# Designing a minibinder for lachrymatory factor synthase

The target is lachrymatory factor synthase from Aristolochia: MEEGAQSRAVKWEGKAINHLRAASADKVWSLLEDFVSAQKWILNVETCYLVEGERNRVGCVRYCAGSLDPSVTAWAKEKLTAIDPGQRTLTYAIVDNNAGFGDYAATLKVLSDVEEGCAIEWSFVCDPVGAFSEDHFKSYFDLLAKTMAQRMEAELQATD

The starting binder has 64 residues: MEMDIAEIYEMLELFIDLVKLRDENPGKPVFVTLRINGEEKTYDIRSMSPSEILDLAREYIKSR

Backbone model:
């Protein structure tokens, strides 16, 4: 005799919006749409390169990795599942990893309907991740999103 | 010393807690005291980058 009732699987979801008051939406999008350059923007990602498909086209897969300790490398392969330059939106999903992810999908948008500059909206839906608590995972996601926006703004300000 | 997966998650959770503590106290020094290799050490994490705070968390986990 087992559990007879089927409950819905637990999913985590979140959204972060970070403003880049000194950067234009088109310039921020130009950084984001280069899907295979995640190491420039994502905290704790040290390596990023193409492993499948054509760079920055739907269906391409990026390998992302970081070594939070030299004894172990955490990595994920992430497929670009949709991109719409007119809406400044892209979506991607993890297709393989060693970091305790089940399903994970995310959307990035550049928003231009703000008073100054632009904003980046980053959202996700996933299975519970490894041994993280939900609150710790969401806090880490918020830090990654904030750091990415800060790095992109700094990059664009270093160029006239 | 080699870390296993469980220790990596403990390190990440400590890192996250330290960054939150710093961010919840904007404009002020934030002092934390950790016991590392048998010695208590105090750090002002306001002045530390996220990378430096992560290194601190790693050192703490490895030292216990």

On the target, the site includes a helix bearing His136, Ser139, Tyr140, Leu143 and Lys146, strand residues Leu68, Asp69 and Val72, and loops carrying Asn44, Ala99 and Phe132. The binder meets it mainly with its first helix, helped by its opening loop and second helix.

All structures and binding changes here are computed, not measured. Each candidate makes substitutions in the baseline, the best binder so far.

## Tyrosine 9 to isoleucine, phenylalanine 15 to tyrosine, isoleucine 16 to valine

Problem: Which binds more strongly, this candidate or the baseline?

Solution: The baseline, by a wide predicted margin. In its first helix, Tyr9 hydrogen-bonds to the backbone of target Ala99, while Phe15 and Ile16 lie against target Tyr140. The candidate has no reliable pose, so its contacts cannot explain the loss.

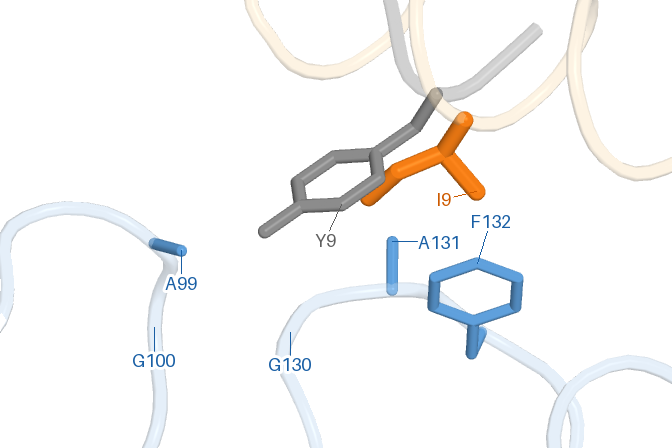
Tyrosine 9 to isoleucine near target Ala99 and Phe132, with the old side chain gray, the new orange and target residues blue. Here and below, any dashes link polar atoms that lie close in one sampled model; the text counts only contacts that most of the models share.

## Methionine 11 to tryptophan, lysine 20 to glutamine, aspartate 23 to tryptophan

Problem: If the baseline acquires these substitutions, which way does binding move?

Solution: Sharply downward, the prediction says. Met11 rests on target Leu68, while the other two only graze the target helix. Bulky tryptophans may fit poorly, but without a trustworthy pose that is conjecture.

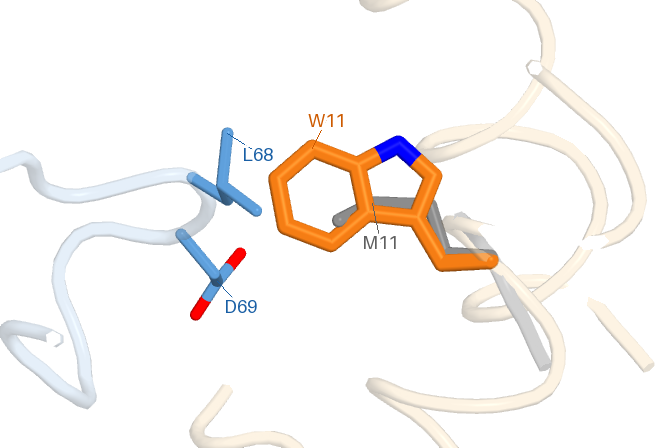
Methionine 11 to tryptophan, overlaid on the baseline pose, near target Leu68 and Asp69.

## Isoleucine 16 to leucine, leucine 54 to methionine, arginine 58 to glutamate

Problem: What verdict would you give this candidate?

Solution: Very unfavourable; predicted binding plunges, and the pose is uncertain. Arg58, on the second helix, donates a hydrogen bond to the backbone of target Leu68. Glutamate cannot, and might also repel target Asp69.

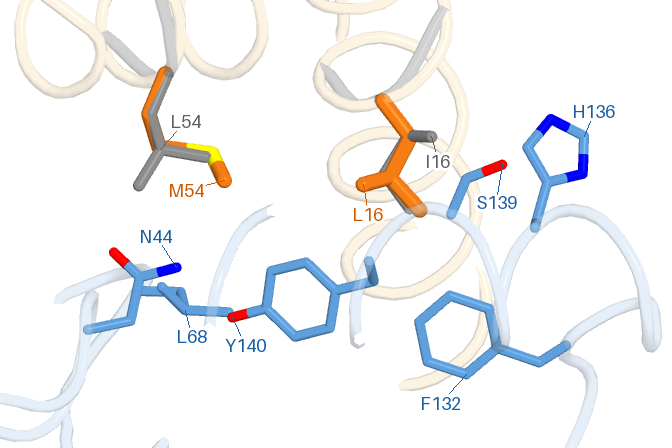
Isoleucine 16 to leucine and leucine 54 to methionine, overlaid on the baseline pose, with target Asn44, Leu68 and Tyr140.

## Methionine 3 to leucine, isoleucine 5 to tryptophan

Problem: How is the thermodynamic favourability of binding affected?

Solution: It is predicted to rise greatly, and this candidate becomes the baseline. Leu3 preserves the loop's contacts with target Asp69 and Ser71. Where Ile5 reaches only target Val72, Trp5 also covers target Ala74, Asn98 and Ala99. The broad ring probably buries more surface, although the two substitutions are not tested separately.

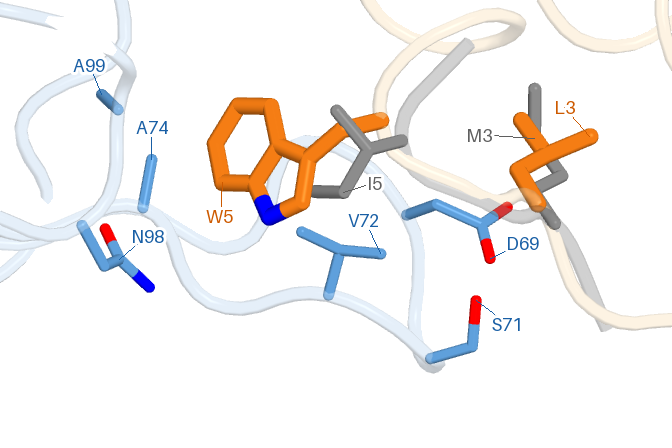
Isoleucine 5 to tryptophan and methionine 3 to leucine, with target Asp69, Val72, Ala74 and Ala99.

## Glutamate 13 to asparagine, isoleucine 16 to leucine, arginine 58 to asparagine

Problem: How does this candidate rank against the baseline?

Solution: Its computed binding is far weaker. Asn13 loses glutamate's contact with target Phe132 and its bond to the backbone of target Ser133. Leu16 leaves target Ser139, and neutral Asn58 gives up a salt bridge to target Asp69. Any of these could contribute.

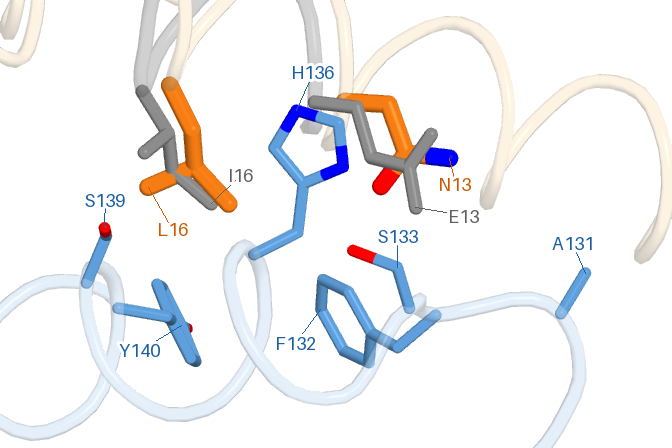
Isoleucine 16 to leucine and glutamate 13 to asparagine, with target Phe132, Ser133 and Ser139.

## Leucine 3 to glutamate, tyrosine 9 to tryptophan, glutamate 13 to aspartate

Problem: Suppose the baseline takes these on; where does binding go?

Solution: Far down, in the model. Glu3 lets go of the target, perhaps repelled by its Asp69. Trp9 loses the bond to target Ala99. The shorter Asp13 hydrogen-bonds to target His136 but no longer reaches target Phe132 or Ser133.

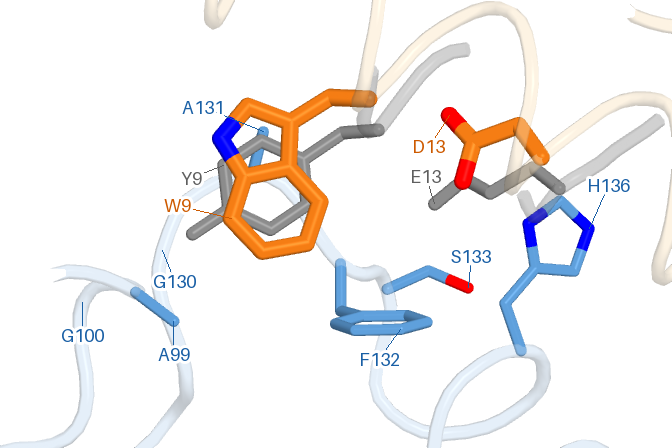
Tyrosine 9 to tryptophan and glutamate 13 to aspartate, with target Ala99, Phe132 and His136.

## Glutamate 13 to serine, aspartate 17 to glutamate, aspartate 23 to leucine

Problem: What is your verdict on this trio?

Solution: Strongly unfavourable for predicted binding. Ser13 holds only target His136, Glu17 brings like charge near target Asp135, and Leu23 forfeits a salt bridge to target Lys146. A new bridge from binder Lys20 to that Asp135 apparently cannot compensate.

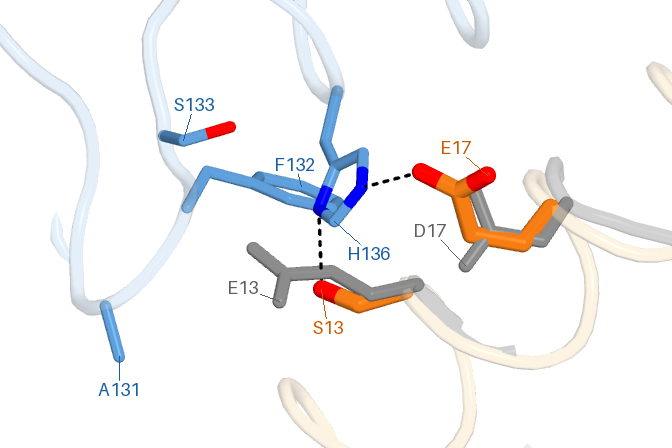
Glutamate 13 to serine and aspartate 17 to glutamate, with target Phe132 and His136.

## Tryptophan 5 to glutamate, arginine 58 to tyrosine

Problem: What happens to the favourability of binding?

Solution: It drops steeply in the prediction, leaving no dependable pose. Plausibly, a charged side chain suits the largely nonpolar patch under Trp5 poorly, and tyrosine cannot replace the charge pairing of Arg58 with target Asp69.

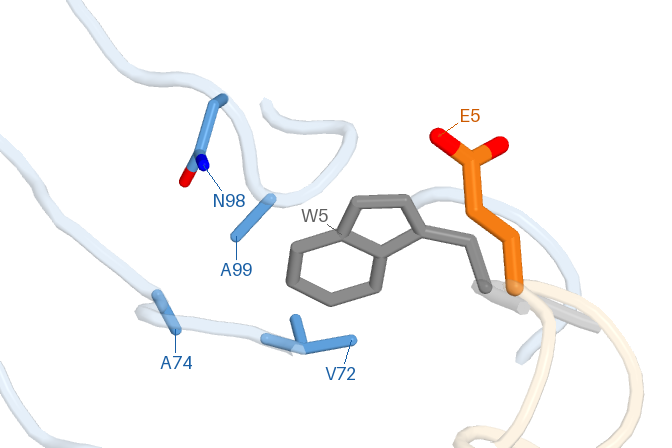
Tryptophan 5 to glutamate, overlaid on the baseline pose, with target Val72, Ala74, Asn98 and Ala99.

## Methionine 1 to tyrosine, glutamate 13 to alanine, lysine 62 to glutamine

Problem: Which holds the target more tightly, candidate or baseline?

Solution: The baseline is predicted to. Position 1 only brushes the target either way. Ala13 loses target Phe132 and Ser133, and Gln62, near the binder's end, loses the salt bridge to target Asp69; these seem the likelier causes.

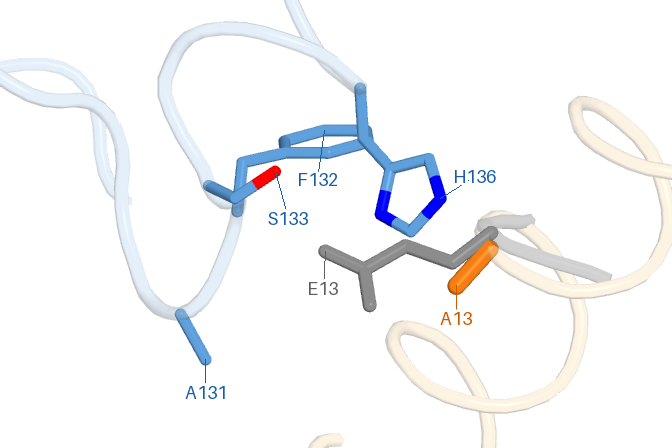
Glutamate 13 to alanine, with target Phe132, Ser133 and His136.

## Glutamate 13 to methionine, valine 19 to isoleucine, lysine 20 to isoleucine

Problem: Were the baseline to gain these substitutions, how would binding shift?

Solution: Probably nowhere; the prediction is about flat, so the baseline stays. Met13 loses the bond to target Ser133 but still lies against target Phe132 and His136, suggesting that reach matters more than charge here. Ile19 keeps target Leu143, and position 20 remains peripheral.

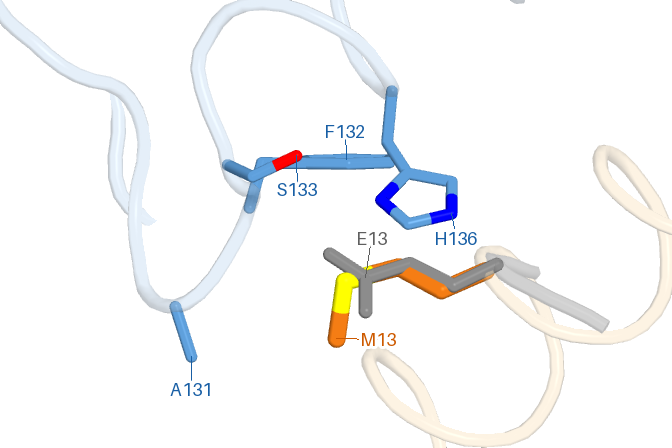
Glutamate 13 to methionine, with target Phe132, Ser133 and His136.

## Methionine 11 to glutamate, lysine 62 to arginine

Problem: How would you judge this pair?

Solution: Highly unfavourable; computed binding collapses, with no credible pose. Arginine keeps the positive charge facing target Asp69, so suspicion falls on Glu11, which puts an acid where methionine meets the hydrophobic target Leu68. That remains an inference.

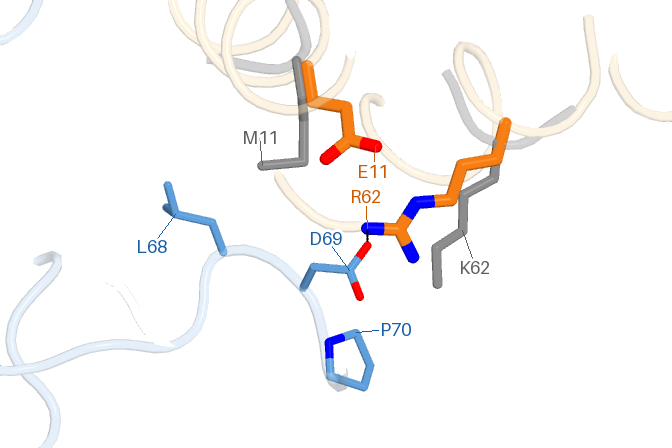
Lysine 62 to arginine and methionine 11 to glutamate, with target Leu68 and Asp69.

## Isoleucine 16 to valine, aspartate 23 to glutamate, leucine 54 to glutamine

Problem: How does the thermodynamic favourability of binding respond?

Solution: It goes up in the model, and all three substitutions enter the baseline. Leu54 merely skims target Asn44, whereas the amide of Gln54 hydrogen-bonds to it. Glu23 retains the bridge to target Lys146. Val16 gives up target Phe132 but keeps target Tyr140, which binder Leu12 now also touches. The new hydrogen bond is a plausible contributor.

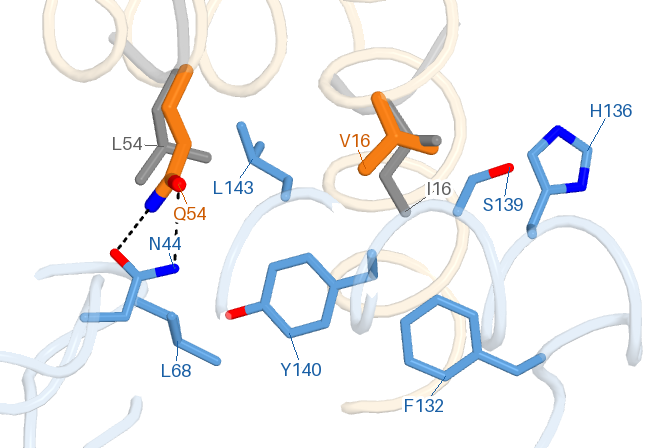
Isoleucine 16 to valine and leucine 54 to glutamine, with target Asn44, Phe132 and Tyr140.

## Aspartate 4 to threonine, isoleucine 8 to valine, proline 50 to leucine

Problem: Ranked against the baseline, where does this candidate stand?

Solution: It is predicted to bind more strongly, and becomes the baseline. Position 4 has no lasting contact either way, and Val8 keeps target Leu68 and Val72. Unlike proline, Leu50 reaches from the second helix to target Leu143, a hydrophobic pairing that may explain the gain.

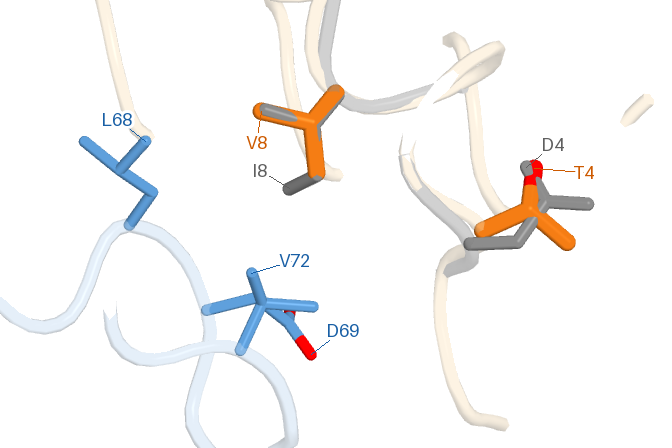
Isoleucine 8 to valine and aspartate 4 to threonine, with target Leu68, Asp69 and Val72.

## Tryptophan 5 to methionine, glutamine 54 to leucine

Problem: If the baseline acquires this pair, which way does binding move?

Solution: Downward, by computation. The slimmer Met5 keeps target Val72 and Ala74 but loses target Asn98 and Ala99. Leu54 cannot hydrogen-bond to target Asn44, and binder Leu50 slips off target Leu143. Hydrophobicity alone seems insufficient.

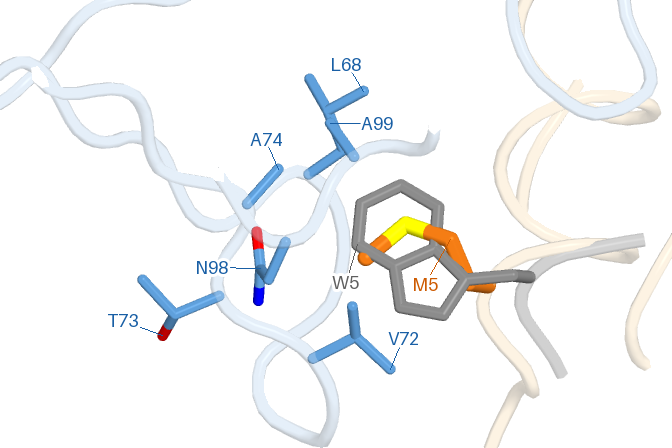
Tryptophan 5 to methionine, with target Val72, Ala74, Asn98 and Ala99.

## Tyrosine 9 to histidine, glutamate 23 to lysine, lysine 62 to glutamine

Problem: What verdict do these substitutions earn?

Solution: Unfavourable; predicted binding goes down. His9 keeps tyrosine's contacts and adds a bond to the backbone of target Ala131. However, Lys23 loses the salt bridge to target Lys146, and Gln62 offers target Asp69 only a hydrogen bond. The lost charge pairs may outweigh the addition.

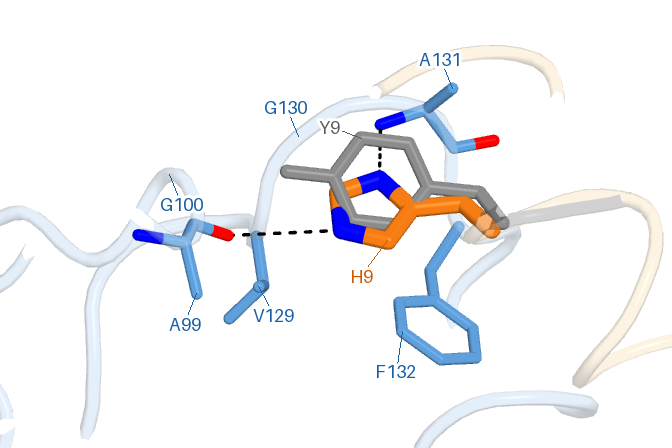
Tyrosine 9 to histidine, with target Ala99, Ala131 and Phe132.

## Valine 16 to serine, lysine 62 to histidine

Problem: How is the favourability of binding affected here?

Solution: It is predicted to fall. Small, polar Ser16 keeps target Ser139 but loses the ring of target Tyr140. His62 trades the salt bridge with target Asp69 for a hydrogen bond. Either could account for the decline.

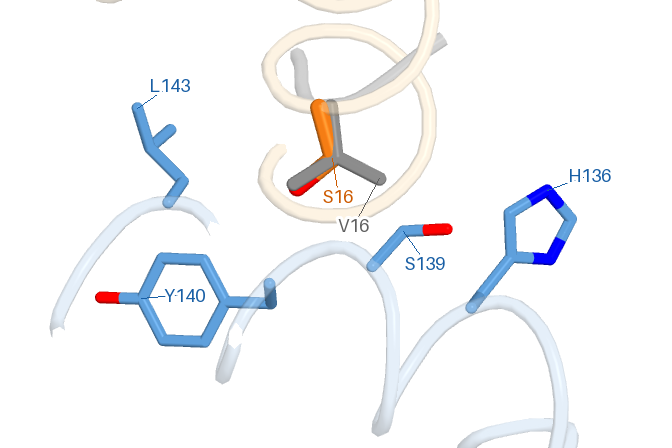
Valine 16 to serine, with target Ser139 and Tyr140.

## Tyrosine 9 to arginine, glutamate 13 to proline

Problem: Which is the stronger binder, this candidate or the baseline?

Solution: The baseline, by far, in the prediction. Arg9 retains only target Ala131 and Pro13 only target His136, so both abandon target Phe132 and their bonds to the target backbone. Proline may also distort the first helix.

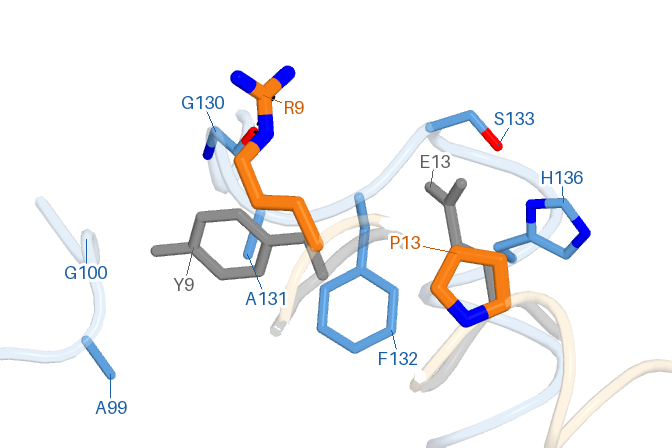
Tyrosine 9 to arginine and glutamate 13 to proline, with target Ala131, Phe132 and His136.

## Tyrosine 9 to isoleucine, glutamate 13 to lysine, glutamine 54 to methionine

Problem: Imagine the baseline with these substitutions; where does binding go?

Solution: Steeply down, as modelled. Ile9 touches only target Ala131. Lys13 bonds to that residue's backbone but, despite its length, misses target Phe132. Met54 exchanges the bond to target Asn44 for packing against target Leu68, apparently too little compensation.

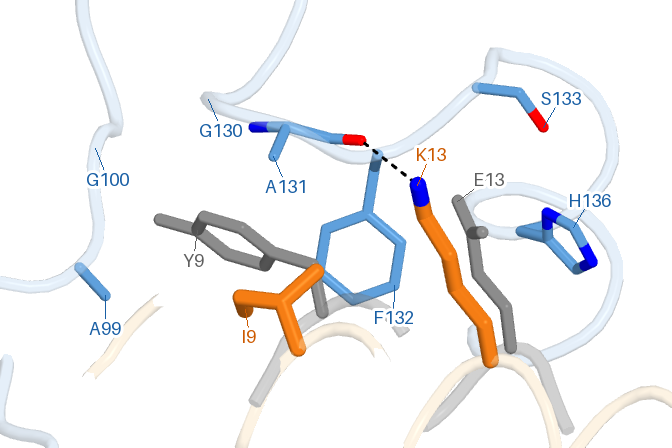
Glutamate 13 to lysine and tyrosine 9 to isoleucine, with target Ala131, Phe132 and His136.

## What this target wants

The best design overall is: MELTWAEVYEMLELFVDLVKLREENPGKPVFVTLRINGEEKTYDIRSMSLSEIQDLAREYIKSR

It carries Leu3, Thr4, Trp5, Val8, Val16, Glu23, Leu50 and Gln54. Its modelled interface is confident, and its predicted binding is far stronger than the starting binder's.

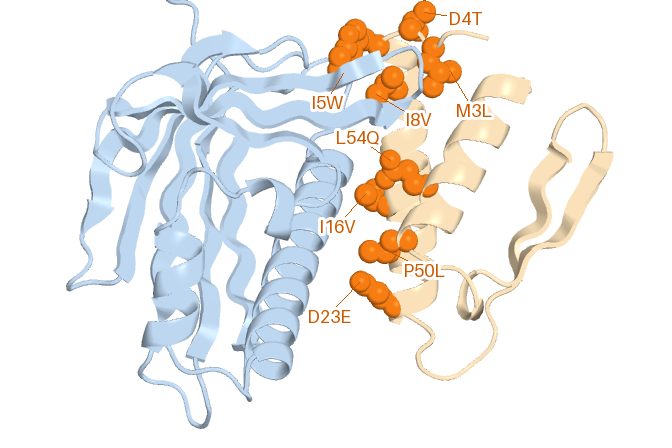
The whole final complex, with the target pale blue, the binder pale orange and side chains that differ from the start as orange spheres.

Because substitutions come in groups, single-position lessons are inferences. The predictions favour a broad aromatic at binder position 5, spanning target Val72 to Ala99, and tyrosine at 9, bonding to target Ala99 and touching target Phe132. Position 13 appears to need a side chain that also reaches that phenylalanine, as glutamate and methionine do. Nonpolar residues suit positions 8 and 11 against target Leu68, and 12, 15, 16, 19 and 50 around target Tyr140 and Leu143.

Around this core, the predictions favour glutamine at 54 for target Asn44, an acid at 23 for target Lys146, and Arg58 and Lys62 for target Asp69. They disfavour acids at 3, 5, 11 or 58, short side chains or proline at 13, and losing contact with target Phe132 from position 9.